Student: The target is a bacterial VOC domain-containing protein: MDRAYKPQGYSSVSPYVVANGAQSVIDFLVESFDARQTRRYDMPDGSIMHAEVQIDDTVVMIADGGDGNPAFPIWLHVYVPDVDSSYRRALEAGGLAVDEPKEREGDPDRRGGVKDPAGNTWWIATQVS

The starting binder is an antibody Fv: VH: EVQLVQSGAEVKKPGESLKISCKGSGYTSRFYWVAWVRQMPGKGLEWMGMIYILASATRYSPSFQGQVTISADKSITTAYLQWSSLKASDTAMYYCARLDVGFGSDRYYWGQGTLVTVSS VL: DIVMTQTPLSSPVTLGQPASISCRSSQSLVHSDGNIRLSWLQQRPGQPPRLLIYKASDRASGVPDRFSGSGAGTDFTLKISRVEAEDVGVYYCMQDLNGLWTFGGGTKVEIK

Computed backbone of the complex, before any changes:
């Protein structure tokens, strides 16, 4: 009856990652977290004007940095079924270790962290209690 | 809402130069292409090329490469289509079209058209 | 170069009856992002084109639900379930797969 105020399949807040080398971030997410690219628009020189990847229930928006749209690193948190597997895959995909997965007393999450090729930090967790 | 307003109709002679414009108004997106489309009298639509305004990057249809120049002035959200030497066969309606790559969706907008008549 | 072939060239239709327009591309229009880069445009007499359908089947904002698009790969169809007087015009398919646009030749819909 009434028109939806936002497209189907999108959270009300979506991360927007602006990176120098945005394709390397996409590749990292595909290899690390089973991301799937869902929208892609390129500039004539092959750089990314706007792309979207789906990680589980969340759309992450990604673009190359440039004049008027500067890149800078951000922090993101991702829940995965098996943090040890995803962490290992992230390192194999070219991520840099920030913190090895571990459990901490009083924390329901087993968590680790990696930096992606563009310097964004991905905190990776599996709820274990 | 985005609206595209094109410059007015032109009557020219062969060999003259011409520059027509397409100005966006309303909400301004950072991520959009402006395309130019020719429609010769009684004929279909032909894509001429387009420009990504933010980077002034252009792409031309092979049929129009070297025939026209597409440019923009991003400070006034205006794209241009330009001929250095018009031919009678350039008589046509010229539309601009804008693809806004929206977050989560895409939007297309069309200008009202600019009639160009080239006759001796 | 992706060639877009439309049929029929002309579709005279009795008011209130359905219309069906075909568009065939010379290669698949499925983009690497999984979306189909096929759109349908309507051009009413004396007016600029307007977007009806994108991604082969998604209706643009403000387009009545009597317009529907379908198809996959290389074969696409635009249907008008009940043609109204305001639907008179020329309909074009368009592809934008690799940043080069190509239009079909157009199909004229008119009331007989």
């Amino acid at each position: 009856m009434d028109r939806a105020y936002k497209p189907q399949g999108y959270s009300s807040v979506s991360p927007y990652v602006v990176a120098n080398g945005a394709q390397s971030v996409i590749d990292f997410l595909v290899e690390s977290f089973d991301a799937r690219q869902t929208r892609r628009y390129d500039m004539p020189d092959g750089s990314i004007m706007h792309a979207e990847v789906q990680i589980d229930d969340t759309v992450v928006m990604i673009a190359d940095g440039g004049d008027g749209n500067p890149a800078f690193p951000i922090w993101l948190h991702v829940y995965v079924p098996d943090v040890d597997s995803s962490y290992r895959r992230a390192l194999e995909a070219g991520g840099l270790a920030v913190d090895e997965p571990k459990e901490r007393e009083g924390d329901p999450d087993r968590r680790g962290g990696v930096k992606d090729p563009a310097g964004n930090t991905w905190w990776i967790a599996t709820q274990v209690s | 809402e985005v609206q595209l307003v094109q410059s007015g109709a032109e009557v020219k002679k062969p060999g003259e130069s011409l520059k027509i414009s397409c100005k966006g108004s309303g909400y301004t997106s950072r991520f959009y292409w402006v395309a130019w489309v020719r429609q010769m009298p009684g004929k279909g639509l032909e894509w001429m090329g387009m420009i990504y305004i933010l980077a002034s990057a252009t792409r031309y249809s092979p049929s129009f490469q070297g025939q026209v120049t597409i440019s923009a002035d991003k400070s006034i959200t205006t794209a241009y289509l330009q001929w250095s030497s018009l031919k009678a066969s350039d008589t046509a309606m010229y539309y601009c079209a804008r693809l806004d790559v929206g977050f989560g969706s895409d939007r297309y907008y069309w200008g009202q058209g600019t009639l160009v008549t080239v006759s001796s | 170069d992706i060639v877009m072939t439309q049929t029929p060239l002309s579709s005279p239709v009795t008011l209130g009856q359905p219309a069906s327009i075909s568009c065939r591309s010379s290669q698949s229009l499925v983009h690497s992002d999984g979306n189909i880069r096929l759109s349908w445009l309507q051009q009413r007499p004396g007016q600029p084109p307007r977007l009806l359908i994108y991604k082969a089947s998604d209706r643009a904002s403000g387009v009545p639900d009597r317009f529907s698009g379908s198809g996959a790969g290389t074969d696409f169809t635009l249907k008008i379930s009940r043609v109204e007087a305001e639907d008179v015009g020329v309909y074009y398919c368009m592809q934008d797969l690799n940043g080069l646009w190509t239009f079909g030749g157009g199909t004229k819909v008119e009331i007989k």

Where do they meet?

Tutor: Binder residues carry H: or L: for heavy or light chain, numbered sequentially along each; target residues have no prefix. CDR-H3 lies across strands bearing Tyr16, Arg39, Tyr41 and Glu52. CDR-H1 and CDR-H2 cover Met43, Pro44 and Met49, while CDR-L1 follows Gln37 to Tyr41. Every structure and binding outcome here comes from computation rather than experiment.

Student: Does H:Gly104Ala bind more poorly than the starting design?

Tutor: No, predicted binding is comparable, so the start remains the incumbent, our best so far. In CDR-H3, glycine's backbone hydrogen-bonds to Glu52. Alanine bonds to Tyr10 instead and rests against Pro7 and Tyr10, while its neighbours lose contacts with His50 and Arg39. Gains and losses may cancel.

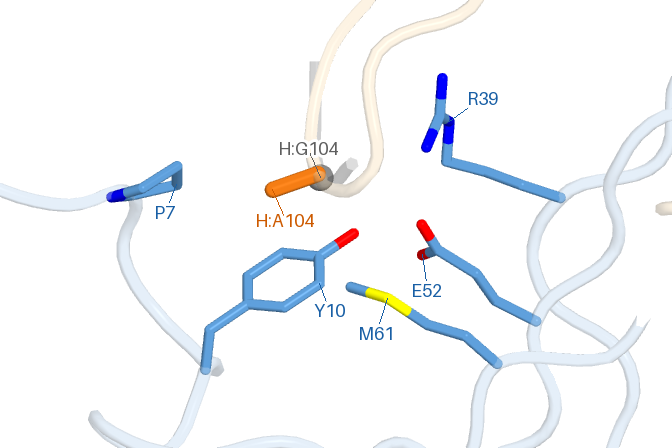
H:Gly104Ala near Pro7, Tyr10 and Glu52, with the old side chain gray, the new orange and target residues blue. These views use one predicted model apiece and draw its polar contacts as dashes; some don't hold up in repeat predictions, and the text doesn't count them.

Student: What is the expected effect of H:Trp33Val?

Tutor: It is expected to enhance binding, and is kept. This CDR-H1 tryptophan lies against Pro44 and Met49, whereas valine only grazes Met49. Less contact does not explain the gain, though the bulky ring may have crowded the patch.

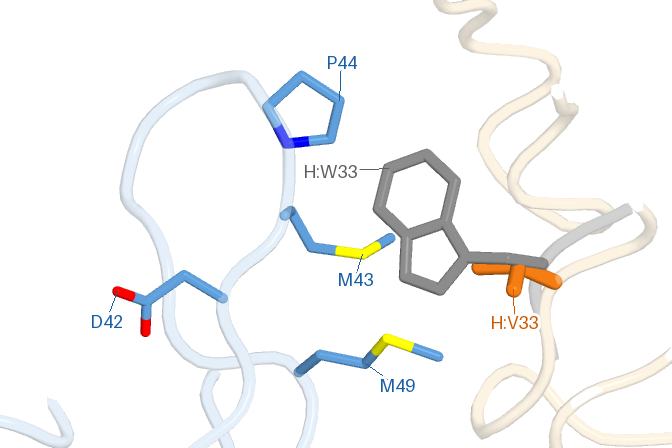
H:Trp33Val beside Met43, Pro44 and Met49.

Student: Would you expect H:Phe31Tyr with H:Ile53Pro to destabilise the complex?

Tutor: No, predicted stability stays about the same, and neither is kept. Tyrosine retains the CDR-H1 contact with Met49, adds Tyr16 and hydrogen-bonds to Asn69. In CDR-H2, neither residue at H:53 steadily touches the target. The extra contacts bring no evident net benefit.

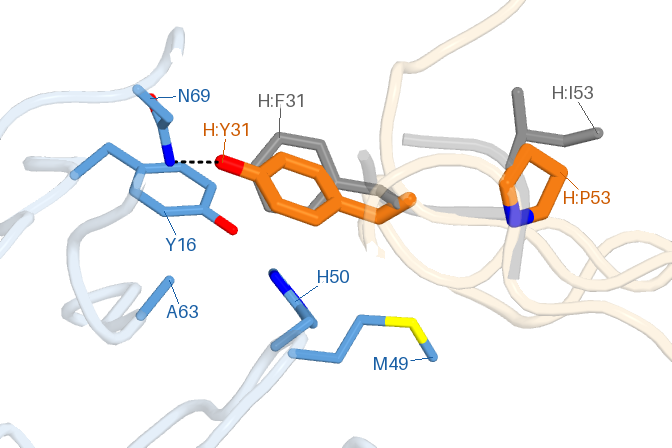
H:Phe31Tyr and H:Ile53Pro, with Tyr16, Met49 and Asn69.

Student: Say whether H:Asp106Gly with L:Asp33Asn raises binding.

Tutor: It doesn't; predicted binding falls sharply, and the incumbent stands. H:Asp106 forms a salt bridge with Arg39 and a hydrogen bond to Tyr41, while L:Asp33 lies against Arg39 and Arg40, bonding to the latter's backbone. The variant cannot be placed reliably, so its contacts are unknown. Removing two negative charges beside two arginines is a plausible cause.

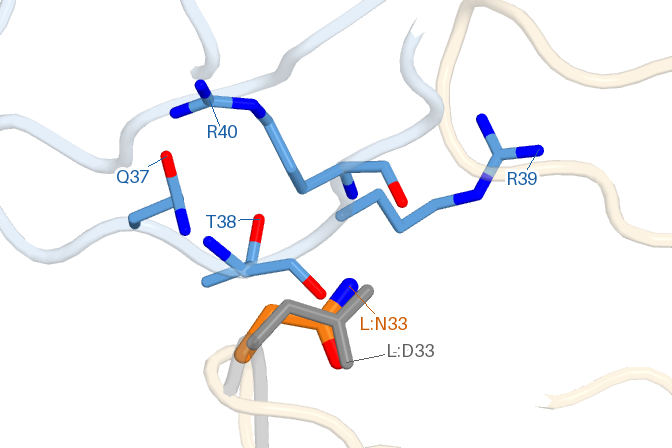
L:Asp33Asn near Arg39 and Arg40, with the variant laid onto the earlier design's pose.

Student: Does H:Phe31Leu with H:Ala55Arg bind more poorly than the incumbent?

Tutor: No, it is predicted to bind more strongly, and both edits carry forward. H:31 shifts from Met49 to Tyr16. In CDR-H2, alanine touches Met43, whereas the longer arginine reaches Gly66 and hydrogen-bonds to Asn69. That loop includes Asp67 and may suit a positive hydrogen-bond donor, but this step cannot apportion credit.

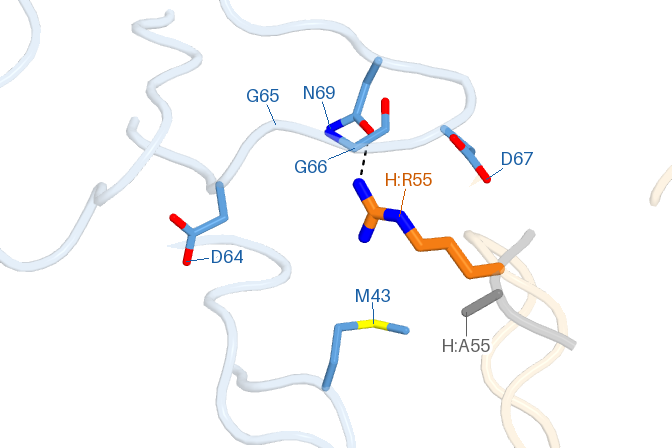
H:Ala55Arg with Met43, Gly66, Asp67 and Asn69.

Student: Briefly, what should H:Tyr52Pro with L:Arg37Ser do?

Tutor: They are expected to diminish binding greatly, and are dropped. Proline keeps tyrosine's contacts with Met43 and Pro44 but loses Met49. Serine gives up arginine's bond to the Arg40 backbone and its packing against Tyr41. L:Ser32 gains a bond to Gln37, apparently too little to offset shortening both side chains.

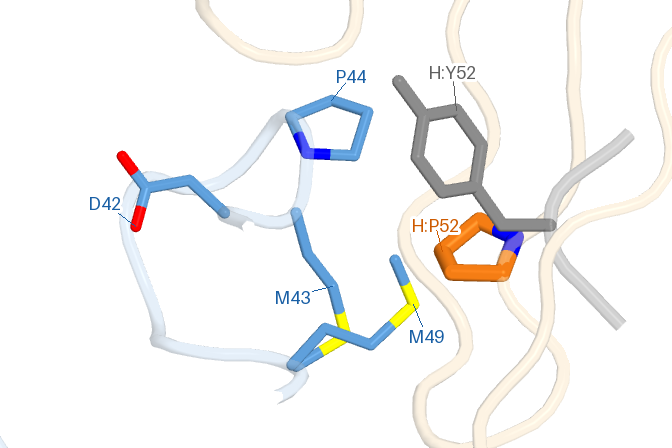
H:Tyr52Pro beside Met43, Pro44 and Met49.

Student: Would H:Gly102Glu with L:His31Tyr destabilise the complex?

Tutor: Yes, the modelled complex is less stable, so the incumbent stays. Glycine only brushes Arg39 and His50; glutamate bonds to Arg39 through its own backbone. Tyrosine keeps histidine's Arg40 contact and adds a bond to Asp42. These gains leave the decline unexplained, although elsewhere H:Leu31 loses Tyr16 and L:Asp33 loses Thr38.

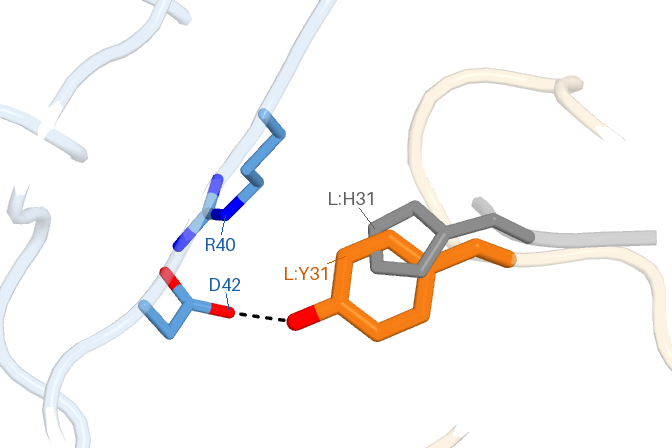
L:His31Tyr beside Arg40 and Asp42.

Student: Say whether H:Leu31Trp with L:Asp33Gln raises binding.

Tutor: It doesn't; computed binding drops steeply, and neither is kept. Tryptophan stays on Tyr16 and adds a hydrogen bond. Aspartate spans Gln37 to Arg40, but glutamine moves to Arg36 and Gln37, and CDR-H2 loses contacts with Met43 and Pro44. The two larger residues may together displace the binder.

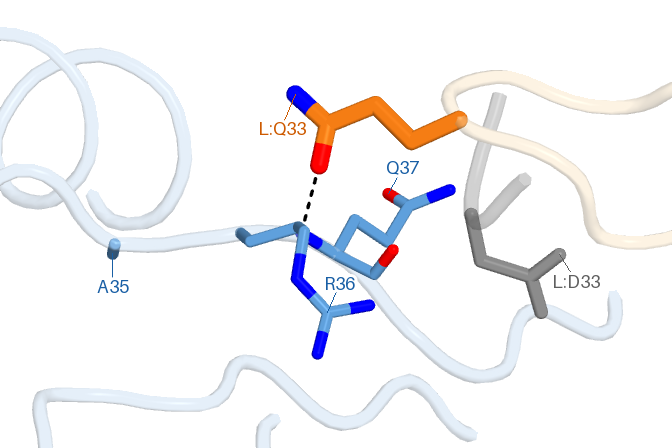
L:Asp33Gln near Arg36 and Gln37, with the old binder laid onto the new pose.

Student: Is binding poorer with H:Gly104Arg and L:Asp33Thr?

Tutor: No, it is predicted to be comparable, leaving the incumbent in place. Arginine trades the Glu52 bond for packing against Pro7 and Tyr10. Threonine still spans Gln37 to Arg40, without the bond to Arg40's backbone. That bond and the charge at L:33 therefore seem dispensable, at least in this pairing.

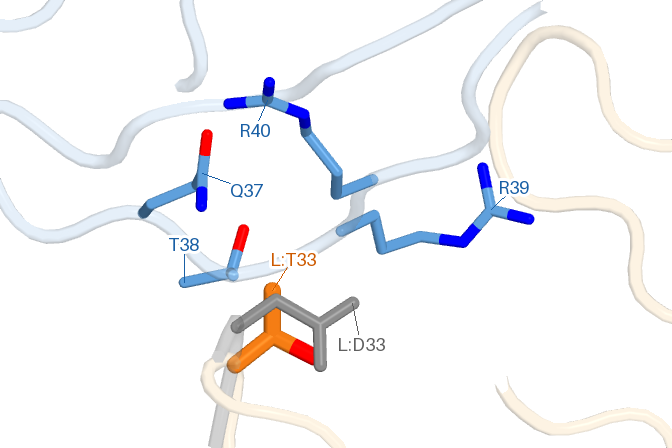
L:Asp33Thr alongside Gln37, Thr38, Arg39 and Arg40.

Student: What effect is expected from H:Phe103Tyr with L:Arg37Tyr?

Tutor: Much weaker binding is expected, so both are dropped. The ring at H:103 leaves Tyr16 for Pro7 and Met61, and H:Gly104 loses its Glu52 bond. L:Tyr37 preserves arginine's contacts with Arg40 and Tyr41, though not its charge. The added hydroxyl may reposition CDR-H3, but either edit could be responsible.

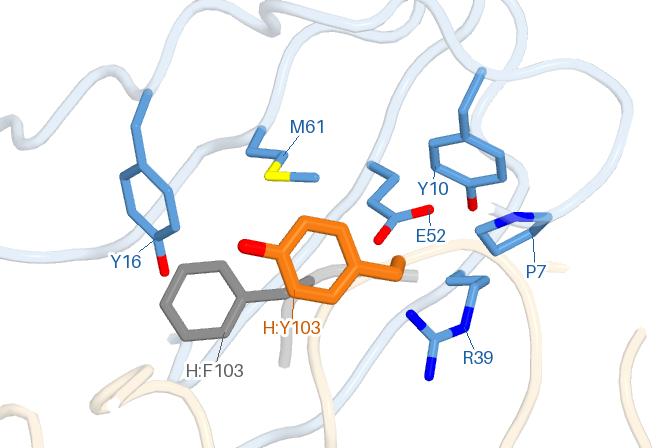
H:Phe103Tyr among Pro7, Tyr16, Glu52 and Met61.

Student: Would you expect H:Gly104Ala with H:Ser105Arg to destabilise the complex?

Tutor: No, it is predicted to be stabilised, and this becomes the incumbent. Alanine keeps the backbone bond to Glu52 while adding a bond and packing to Tyr10. Arginine retains serine's backbone bond to Arg39 and also lies against Pro7, and the H:Phe103 backbone gains a bond to His50. Alanine alone made little difference on the starting design, suggesting that arginine or the combination matters.

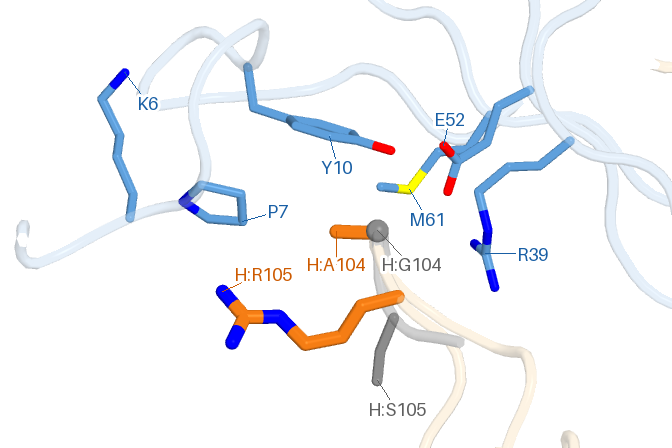
H:Gly104Ala and H:Ser105Arg near Pro7, Tyr10, Arg39 and Glu52.

Student: Say whether H:Ala104Lys raises binding.

Tutor: It doesn't; it lowers predicted binding, so alanine stays. Lysine touches Pro7 and Tyr10 but loses both backbone bonds, and H:Arg105 loses Pro7. Arginine was tolerated here in a pair while H:105 was serine, so the trouble may be two long, positive neighbours competing.

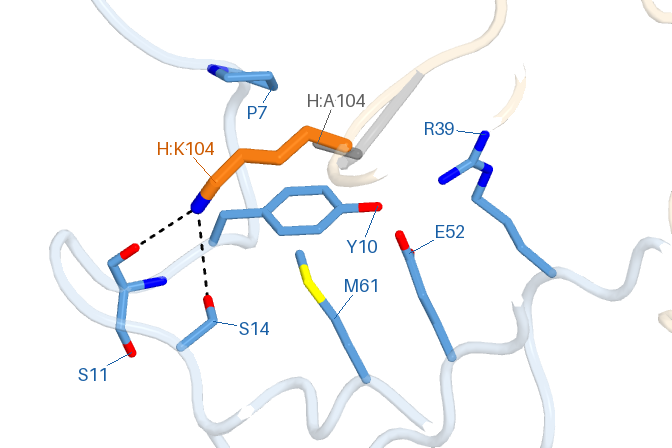
H:Ala104Lys near Pro7, Tyr10 and Glu52.

Student: Does H:Leu99Ala with H:Phe103Leu bind more poorly than the incumbent?

Tutor: Yes, that is the prediction, and neither is kept. Alanine loses leucine's faint contact with Tyr41. H:Leu103 keeps the backbone bond to His50 but lacks phenylalanine's packing against Tyr16. Losing that aromatic contact may be the larger cost, though it is not isolated.

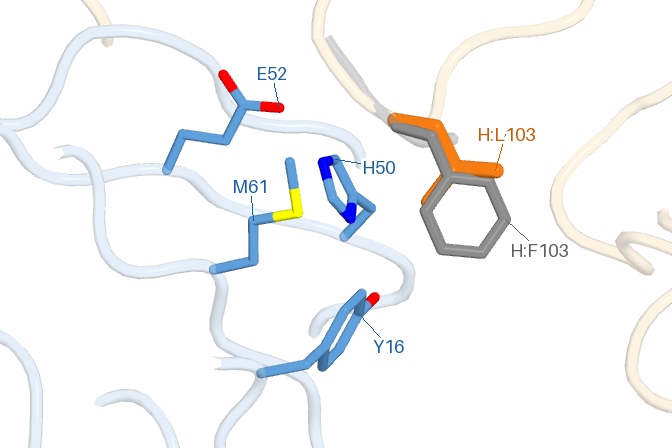
H:Phe103Leu with Tyr16, His50 and Met61.

Student: What is the expected effect of H:Arg105His?

Tutor: Essentially none is expected, and arginine stays. Histidine also touches Pro7 and bonds through its backbone to Arg39, although H:Ala104 loses its Tyr10 bond. Since histidine is mostly neutral, positive charge seems unnecessary here.

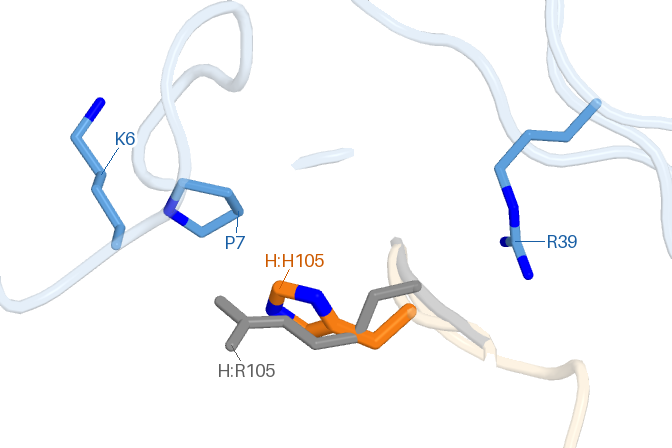
H:Arg105His beside Lys6, Pro7 and Arg39.

Student: Would H:Tyr52Phe destabilise the complex?

Tutor: No, computed stability is about the same, and tyrosine stays. Both rings cover Met43, Pro44 and Met49, suggesting that this hydrophobic patch has little use for the hydroxyl.

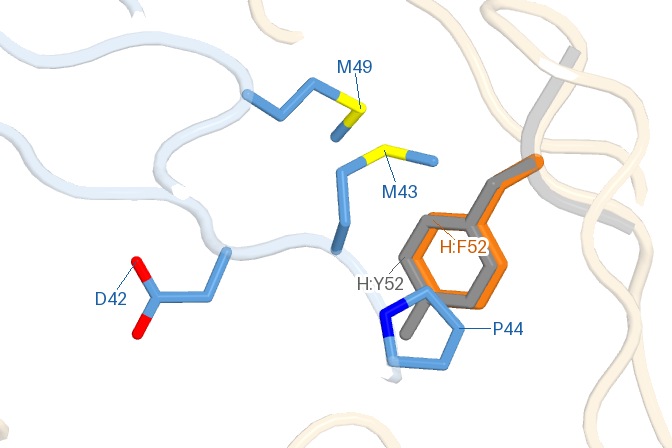
H:Tyr52Phe beside Met43, Pro44 and Met49.

Student: Say whether H:Arg105Lys raises binding.

Tutor: It doesn't; predicted binding is flat, and the incumbent holds. Lysine preserves the Pro7 contact and the backbone bond to Arg39. Reaching Pro7 appears to matter more than which side chain does so.

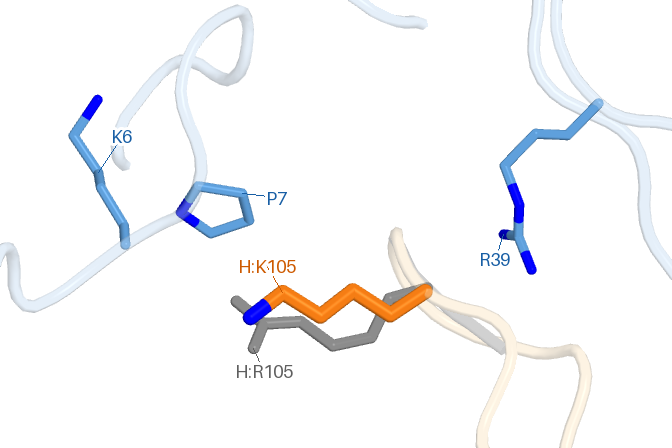
H:Arg105Lys beside Lys6, Pro7 and Arg39.

Student: Which design is best overall?

Tutor: The one carrying H:Phe31Leu, H:Trp33Val, H:Ala55Arg, H:Gly104Ala and H:Ser105Arg. It has a confidently modelled interface and is predicted to bind far better than the start.

Its sequence is: VH: EVQLVQSGAEVKKPGESLKISCKGSGYTSRLYVVAWVRQMPGKGLEWMGMIYILRSATRYSPSFQGQVTISADKSITTAYLQWSSLKASDTAMYYCARLDVGFARDRYYWGQGTLVTVSS VL: DIVMTQTPLSSPVTLGQPASISCRSSQSLVHSDGNIRLSWLQQRPGQPPRLLIYKASDRASGVPDRFSGSGAGTDFTLKISRVEAEDVGVYYCMQDLNGLWTFGGGTKVEIK

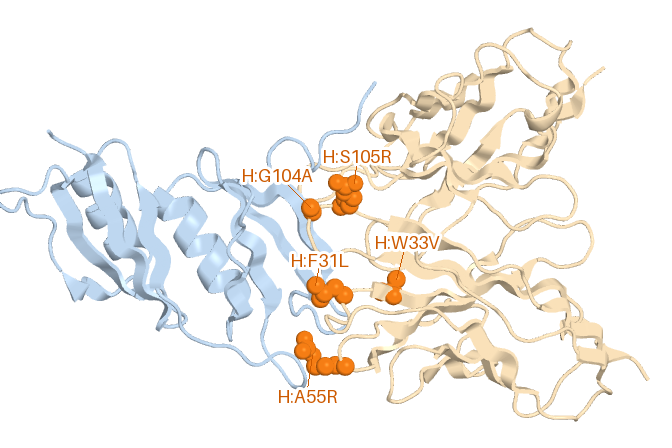
The final complex, with the target pale blue, the binder pale orange and side chains differing from the start as orange spheres.

Student: What does this target want from a binder?

Tutor: Along Thr38 to Tyr41, the predictions favor polar partners: acidic H:Asp106 against Arg39, L:Asn35 and L:Arg37 bonding to the target's backbone, and a compact aspartate or threonine at L:33. Around Met43, Pro44 and Met49, they favor an aromatic ring at H:52 and valine over tryptophan at H:33. Leucine at H:31 is favored together with arginine at H:55, which reaches Asp67 and Asn69. In CDR-H3, they favor H:Phe103 against Tyr16 and a small H:Ala104 making backbone bonds, beside arginine, lysine or histidine at H:105 to reach Pro7.

They argue against lysine at H:104 beside H:Arg105. On the less certain evidence of paired edits, they also discourage removing both aspartates near Arg39, enlarging H:31 and L:33 together, combining H:Glu102 with L:Tyr31, losing the ring at H:52, and replacing H:Phe103 or L:Arg37.